Interviewer: The target is the pentacotripeptide-repeat region of a PRORP domain-containing protein from Brassicaceae.

Target sequence: MIGGLCKKGSLSKADMLFRKMGEDGIAPDDCTYNILIRAHLRGGELTASAELIEEMKSCGFSADASTVKMVMDMLSSGELDKSFLNMLS

Starting minibinder: PSEEEIKLYRESYQRIFIIIDRAEENPEIDKRMSKYMEYLEKYNPPPNIVIEISKTFVESGGDFPLDDEVIIEILDKVIEKLEKYIKELNQ

Computed backbone of the complex, before any changes:
């Protein structure tokens, strides 16, 4: 994986696009939420990630396999605590 | 914006978000996405150009998920349309 080349740039792109989406009156779907959450997790924005997870759940969507895998990997590395896992359920 | 334009934008946004996710694993996609986003921010193209770009994202490619090579082809077309607009703007 070439993660180090994309880490912060992906967050910037996702944030810009999410803002424009809201300005255009377009509601995010489950795929969009999951991509946005992963971008914030990779960027170290853990508070924003938690807020997006709660927003996604309030819309009736849930974390996809890729998001769950990322959270589990970050729990193993110590970047997240166990409270994050509870939010995914 | 019209209901037809809203539908087009929604479909285009869905495709673009997926491409951002794929860019994490493919530097050729990432470089092209960076250029596309830079052009959007710097030049803020008018609605007729945005509509053409949105159509390119939606009307290109096959069933999801798209191959990386198809994504690159789509992005090259989008960048070409933006560069044409930018060239005309500088005349």
């Amino acid at each position: 994986m070439i993660g180090g080349l994309c880490k912060k740039g992906s967050l910037s792109k996702a944030d810009m696009l999410f803002r424009k989406m809201g300005e255009d009156g377009i509601a995010p779907d489950d795929c969009t939420y999951n991509i946005l959450i992963r971008a914030h997790l990779r960027g170290g924005e853990l508070t924003a990630s938690a807020e997006l997870i709660e927003e996604m759940k309030s819309c009736g969507f849930s974390a996809d396999a890729s998001t769950v895998k990322m959270v589990m990997d970050m729990l193993s590395s110590g970047e997240l605590d166990k409270s994050f896992l509870n939010m995914l359920s | 914006p019209s209901e037809e334009e809203i539908k087009l934008y929604r479909e285009s946004y869905q495709r673009i978000f997926i491409i951002i996710d794929r860019a994490e694993e493919n530097p050729e996609i990432d470089k092209r996405m960076s250029k596309y986003m830079e052009y959007l921010e710097k030049y803020n193209p008018p609605p007729n150009i945005v509509i053409e770009i949105s159509k390119t994202f939606v009307e290109s490619g096959g069933d999801f998920p798209l191959d990386d090579e198809v994504i690159i082809e789509i992005l090259d077309k989008v960048i070409e349309k933006l560069e044409k607009y930018i060239k005309e703007l500088n005349q």

Designer: All structures and binding effects here are computed rather than measured, and may be mistaken.

Interviewer: Is the binder substitution D30E a gain, a loss, or neutral for binding?

Designer: Neutral, as predicted. Asp30 on helix 2 forms a salt bridge with target Lys13, and the longer glutamate keeps it. The starting design remains our template, the best so far.

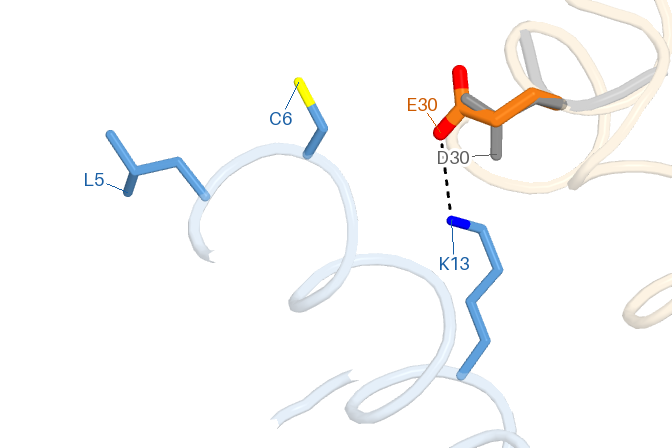
D30E near target Leu5, Cys6 and Lys13, with the old side chain gray, the new one orange and target residues blue. Here and below, any dashes link polar atoms that lie close in one sampled model; some don't hold up in repeat predictions, and the text doesn't count them.

Interviewer: Suppose I6F, R10E and F17Q are introduced. What happens to binding?

Designer: It likely weakens sharply. On the template's helix 1, Ile6 and Arg10 rest against target Ile26, while Phe17 nestles among target Ala14, Leu17, Phe18, Thr32 and Ile35. Polar glutamine plausibly suits that greasy patch poorly, but the variant cannot be placed reliably, and no substitution is isolated.

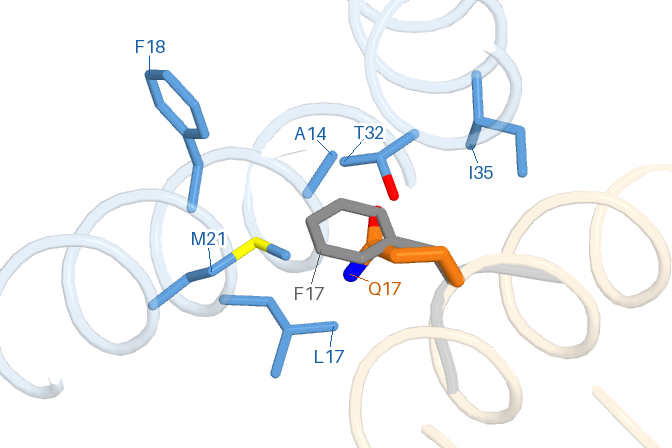
F17Q laid onto the template's pose, near target Leu17, Phe18 and Ile35.

Interviewer: Would swapping in I6D, E24H and M37K be an upgrade?

Designer: More of a wash, by prediction. Asp6 nearly lets go of target Ile26, and His24 loses Glu24's hydrogen bond to target Ser10 and salt bridge to target Arg42. New contacts may compensate: Lys37 reaches target Ser12, and binder Leu40 meets target Met16. The template stays.

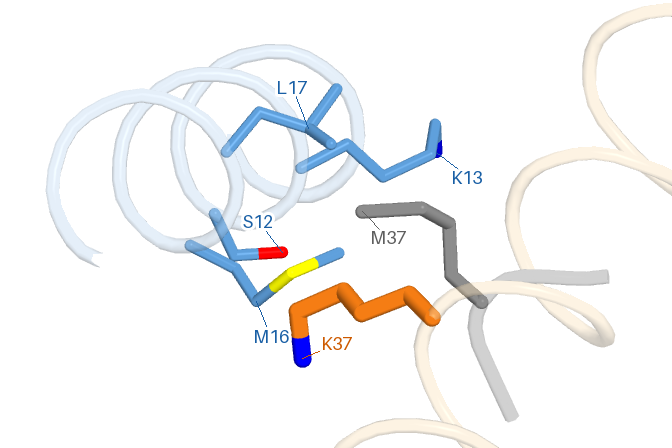
M37K beside target Ser12, Lys13 and Met16.

Interviewer: How would you label I18W: gain, loss, or neutral?

Designer: Predicted neutral, so it is not kept. Ile18 on helix 1 only grazes target Cys31 and Ile35, and even bulky tryptophan merely brushes the latter.

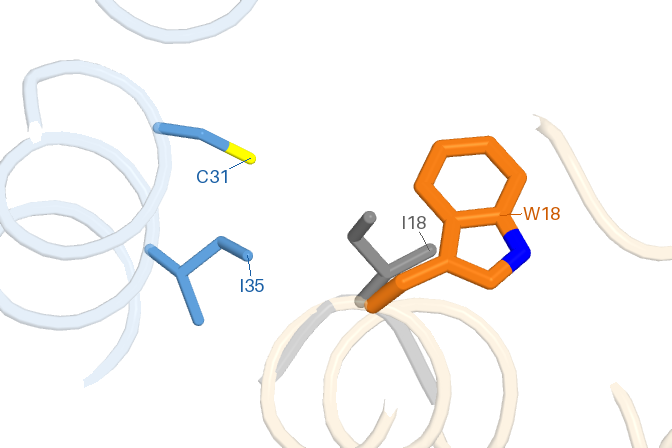
I18W beside target Cys31 and Ile35.

Interviewer: What happens if Y13F is introduced?

Designer: Binding likely improves. Without its hydroxyl, this helix 1 residue loses hydrogen bonds to target Asp24 and the backbone of target Lys20. The binder shifts, setting the ring among target Leu17, Phe18, Met21 and Thr32, while binder Tyr9 takes over bonding to that aspartate. The ring's more hydrophobic setting may explain the gain. This becomes the template.

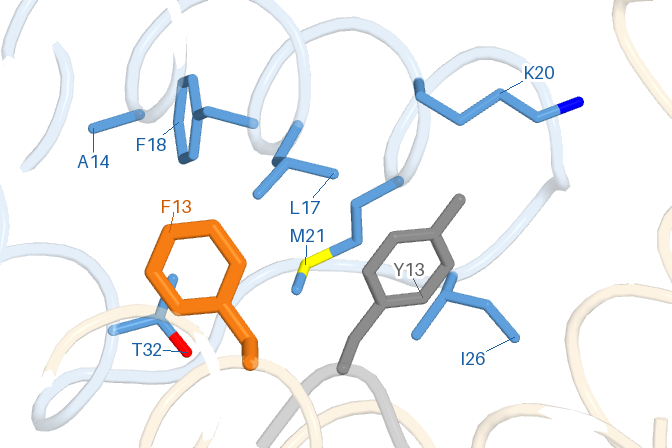
Y13F among target Leu17, Phe18, Met21 and Thr32.

Interviewer: Suppose someone swaps in P45F. Is that an upgrade?

Designer: No, a predicted downgrade. The backbone of Pro45, in a binder loop, hydrogen-bonds to target Lys20, whereas phenylalanine finds no lasting contact. Proline's rigidity may hold the loop in position.

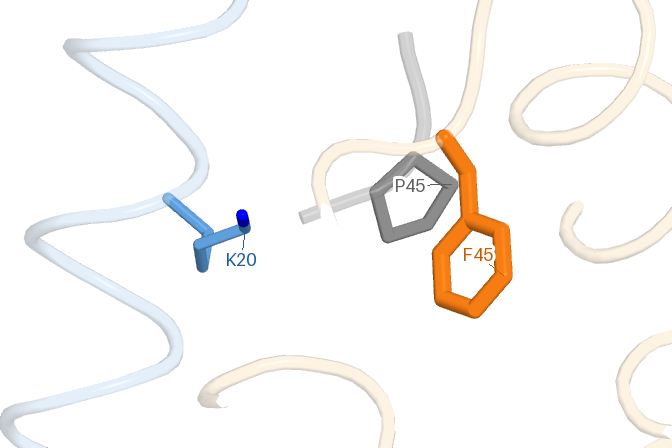
P45F near target Lys20.

Interviewer: Gain, loss, or neutral for S60L, D67P and Y85W together?

Designer: A predicted loss. Binder positions 60 and 67 lie in loops and 85 on helix 4. None engages the target steadily before or after, so contacts don't explain it.

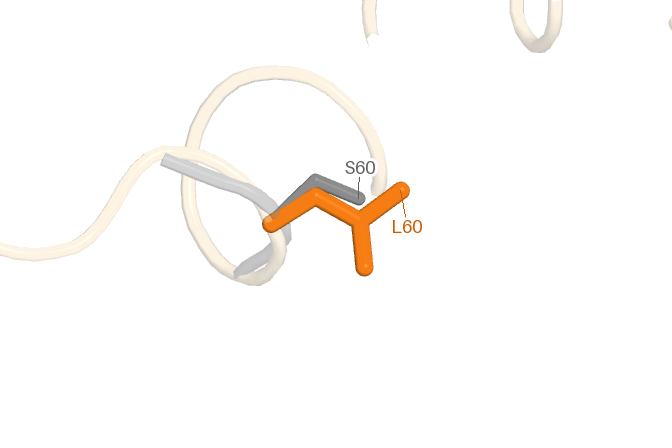
S60L with the old binder laid onto the new pose and no target residue nearby.

Interviewer: Suppose D30W, S34Q and L40Y go into helix 2. How does binding respond?

Designer: It probably weakens. All three original residues only skim the target in this template. Trp30 now reaches target Cys6 and Tyr40 covers target Met16, Leu17 and Lys20, while Gln34 has no steady partner. However, binder Ile20, Glu24 and Met37 each lose an interaction, so the added bulk may unsettle the existing fit.

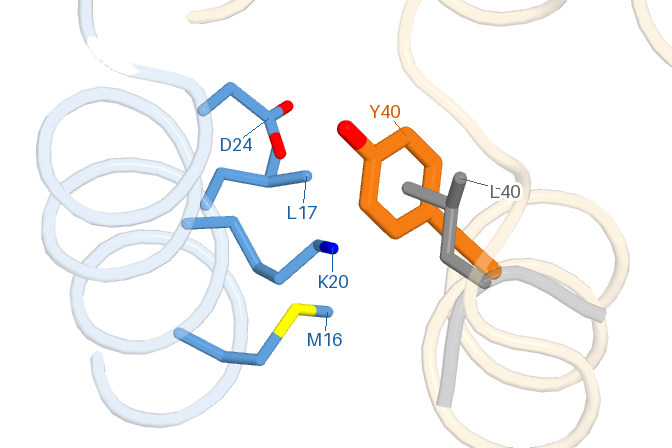
L40Y beside target Met16, Leu17 and Lys20.

Interviewer: Would Y9F, F13Y and I20L be an upgrade?

Designer: Yes, a predicted upgrade, and the new template. The pose shifts again, and the restored Tyr13 regains its hydrogen bonds to target Lys20 and Asp24. Phe9 gives up its bond to that aspartate but still leans on target Ile26. Leu20, also on helix 1, lies against target Lys13 and Ala14, where isoleucine meets Ser10 and Lys13. The preferred ring at binder position 13 may depend on its neighbours.

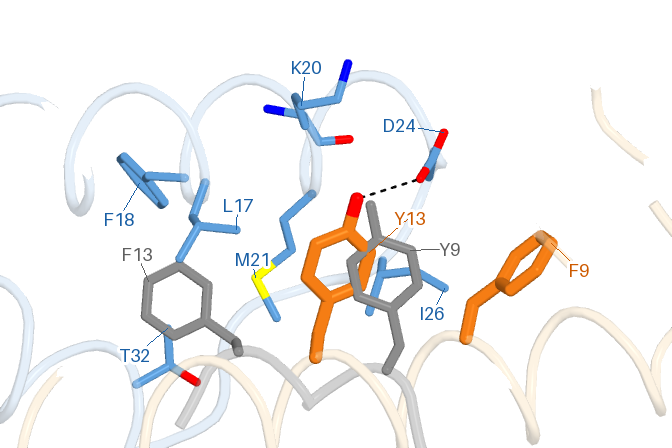
F13Y and Y9F near target Lys20, Met21, Asp24 and Ile26.

Interviewer: Label E24D, L40M and E41N: gain, loss, or neutral?

Designer: A computed loss. Binder Asp24 keeps the bonds to target Ser10 and Arg42, Met40 stays peripheral, and Asn41 still touches target Met16. Such similar contacts leave the drop unexplained.

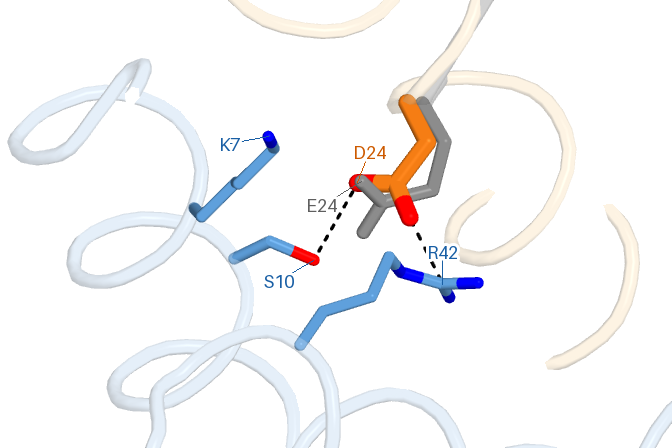
E24D near target Lys7, Ser10 and Arg42.

Interviewer: What happens if L20I goes in alone?

Designer: Binding probably weakens. Isoleucine keeps target Lys13 and Ala14 and adds Leu17, but binder Phe17 loses target Leu36 while gaining Ala14 and Phe18. Branching close to the backbone may alter how the neighbouring ring sits. This round supports leucine's share in the earlier gain.

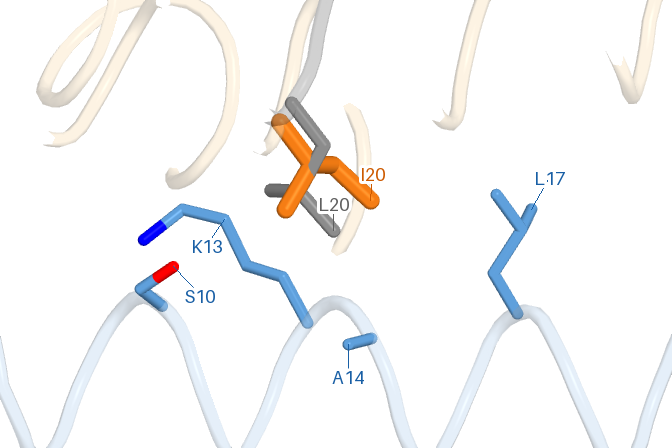
L20I beside target Lys13, Ala14 and Leu17.

Interviewer: Suppose someone combines I18T, L20I and E41K. An upgrade?

Designer: No, a large predicted downgrade. With Ile20, binder Phe17 again loses target Leu36. Thr18 remains marginal, and Lys41 still meets target Met16. Reversing that charge near the target's lysines might add to the cost, though this round cannot separate it from I18T.

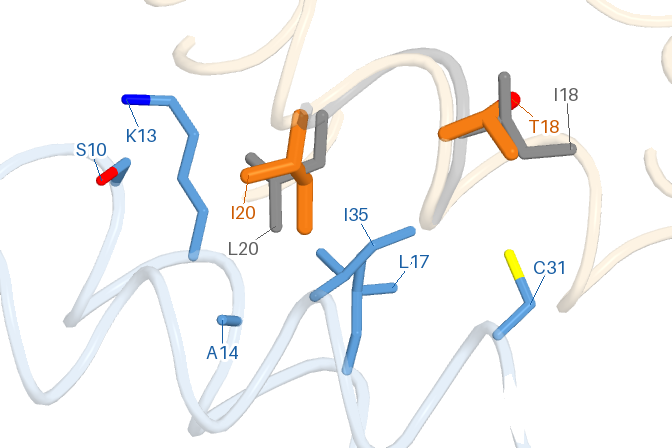
L20I and I18T near target Lys13, Ala14, Cys31 and Ile35.

Interviewer: Is I72Y a gain, a loss, or neutral?

Designer: Neutral in the prediction. Neither side chain at this helix 4 position holds onto the target, and the template is unchanged.

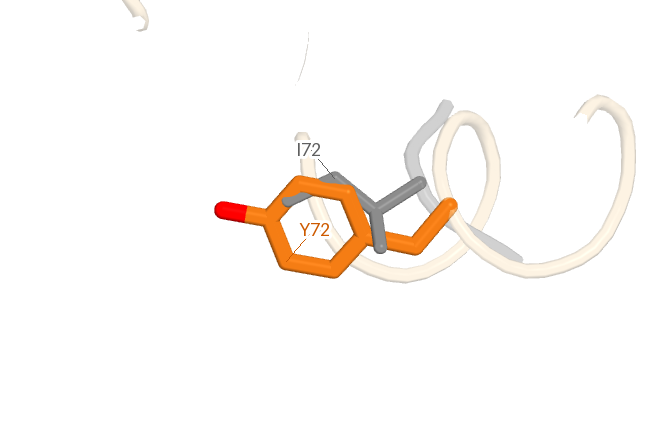
I72Y, with no target residue close enough to draw.

Interviewer: Suppose F17L is introduced. What follows for binding?

Designer: It likely weakens greatly. Leucine still touches target Leu17, Thr32 and Ile35 but misses Leu36, and binder Asp21 slips off target Ile35. Being hydrophobic seems insufficient here without the ring's size and reach.

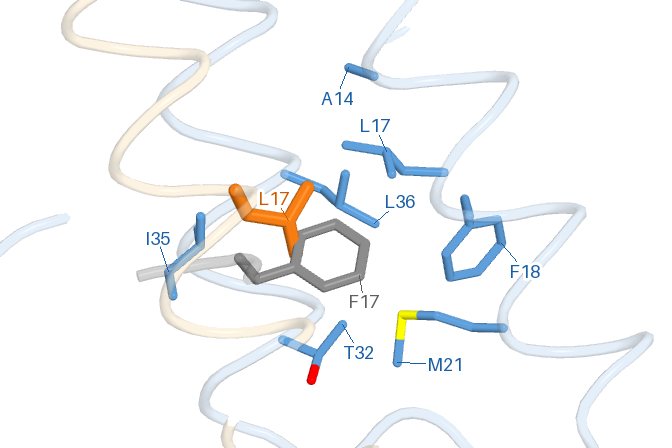
F17L among target Leu17, Thr32, Ile35 and Leu36.

Interviewer: Would swapping in D21N be an upgrade?

Designer: No, a steep downgrade is expected. Asparagine keeps this helix 1 position against target Ile35 but loses the salt bridge to target Arg38. The shape hardly changes, so the charge is probably what matters.

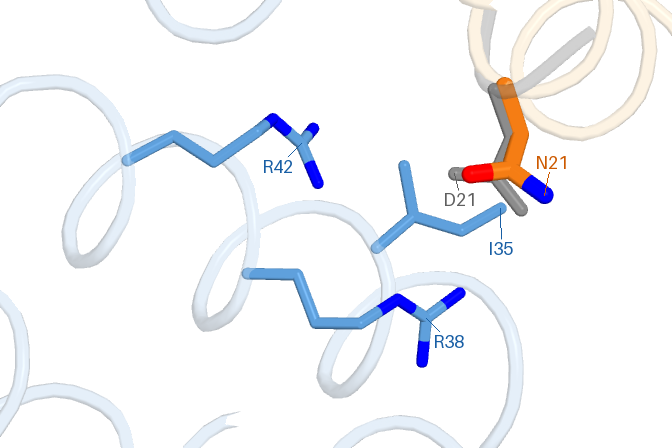
D21N near target Ile35, Arg38 and Arg42.

Interviewer: Gain, loss, or neutral for E11G, K55R and L89E?

Designer: Predicted neutral, and not carried forward. These positions, on binder helices 1, 3 and 4, have no persistent target partner in either version.

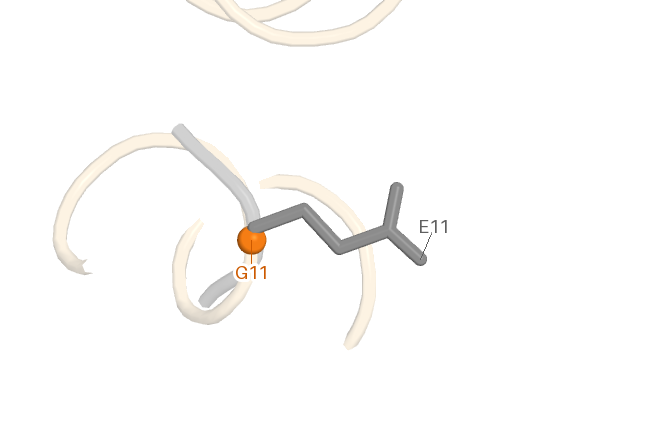
E11G, with no target residue in range.

Interviewer: Which design comes out best overall?

Designer: The one carrying Y9F and I20L, with Tyr13 restored. It is predicted to bind far better than the start, through a confidently modelled interface.

Its sequence: PSEEEIKLFRESYQRIFIILDRAEENPEIDKRMSKYMEYLEKYNPPPNIVIEISKTFVESGGDFPLDDEVIIEILDKVIEKLEKYIKELNQ

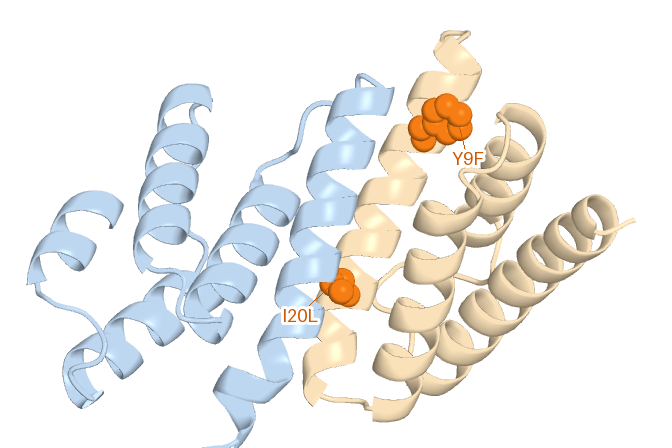
The final complex, with the target pale blue, the binder pale orange, and Y9F and I20L as orange spheres.

Interviewer: What does this target want from a binder?

Designer: The predictions favor a helix 1 with a hydrophobic face and acidic residues toward its end. The clearest preferences are aromatic Phe17 against target Leu17, Thr32, Ile35 and Leu36, negatively charged Asp21 opposite target Arg38, and Leu20 against target Lys13 and Ala14.

Binder position 13 takes either ring tried, with the best design pairing Tyr13, bonded to target Asp24, with Phe9 on target Ile26. Binder Glu24 reaches target Ser10 and Arg42, and helix 2 covers target Lys13 and Met16, though their individual importance is less certain.

The predictions argue against shrinking the binder's Phe17, neutralizing its Asp21, putting isoleucine at position 20, or replacing Pro45 with phenylalanine. Extra bulk around the rim brings no predicted gain, even where it adds contacts.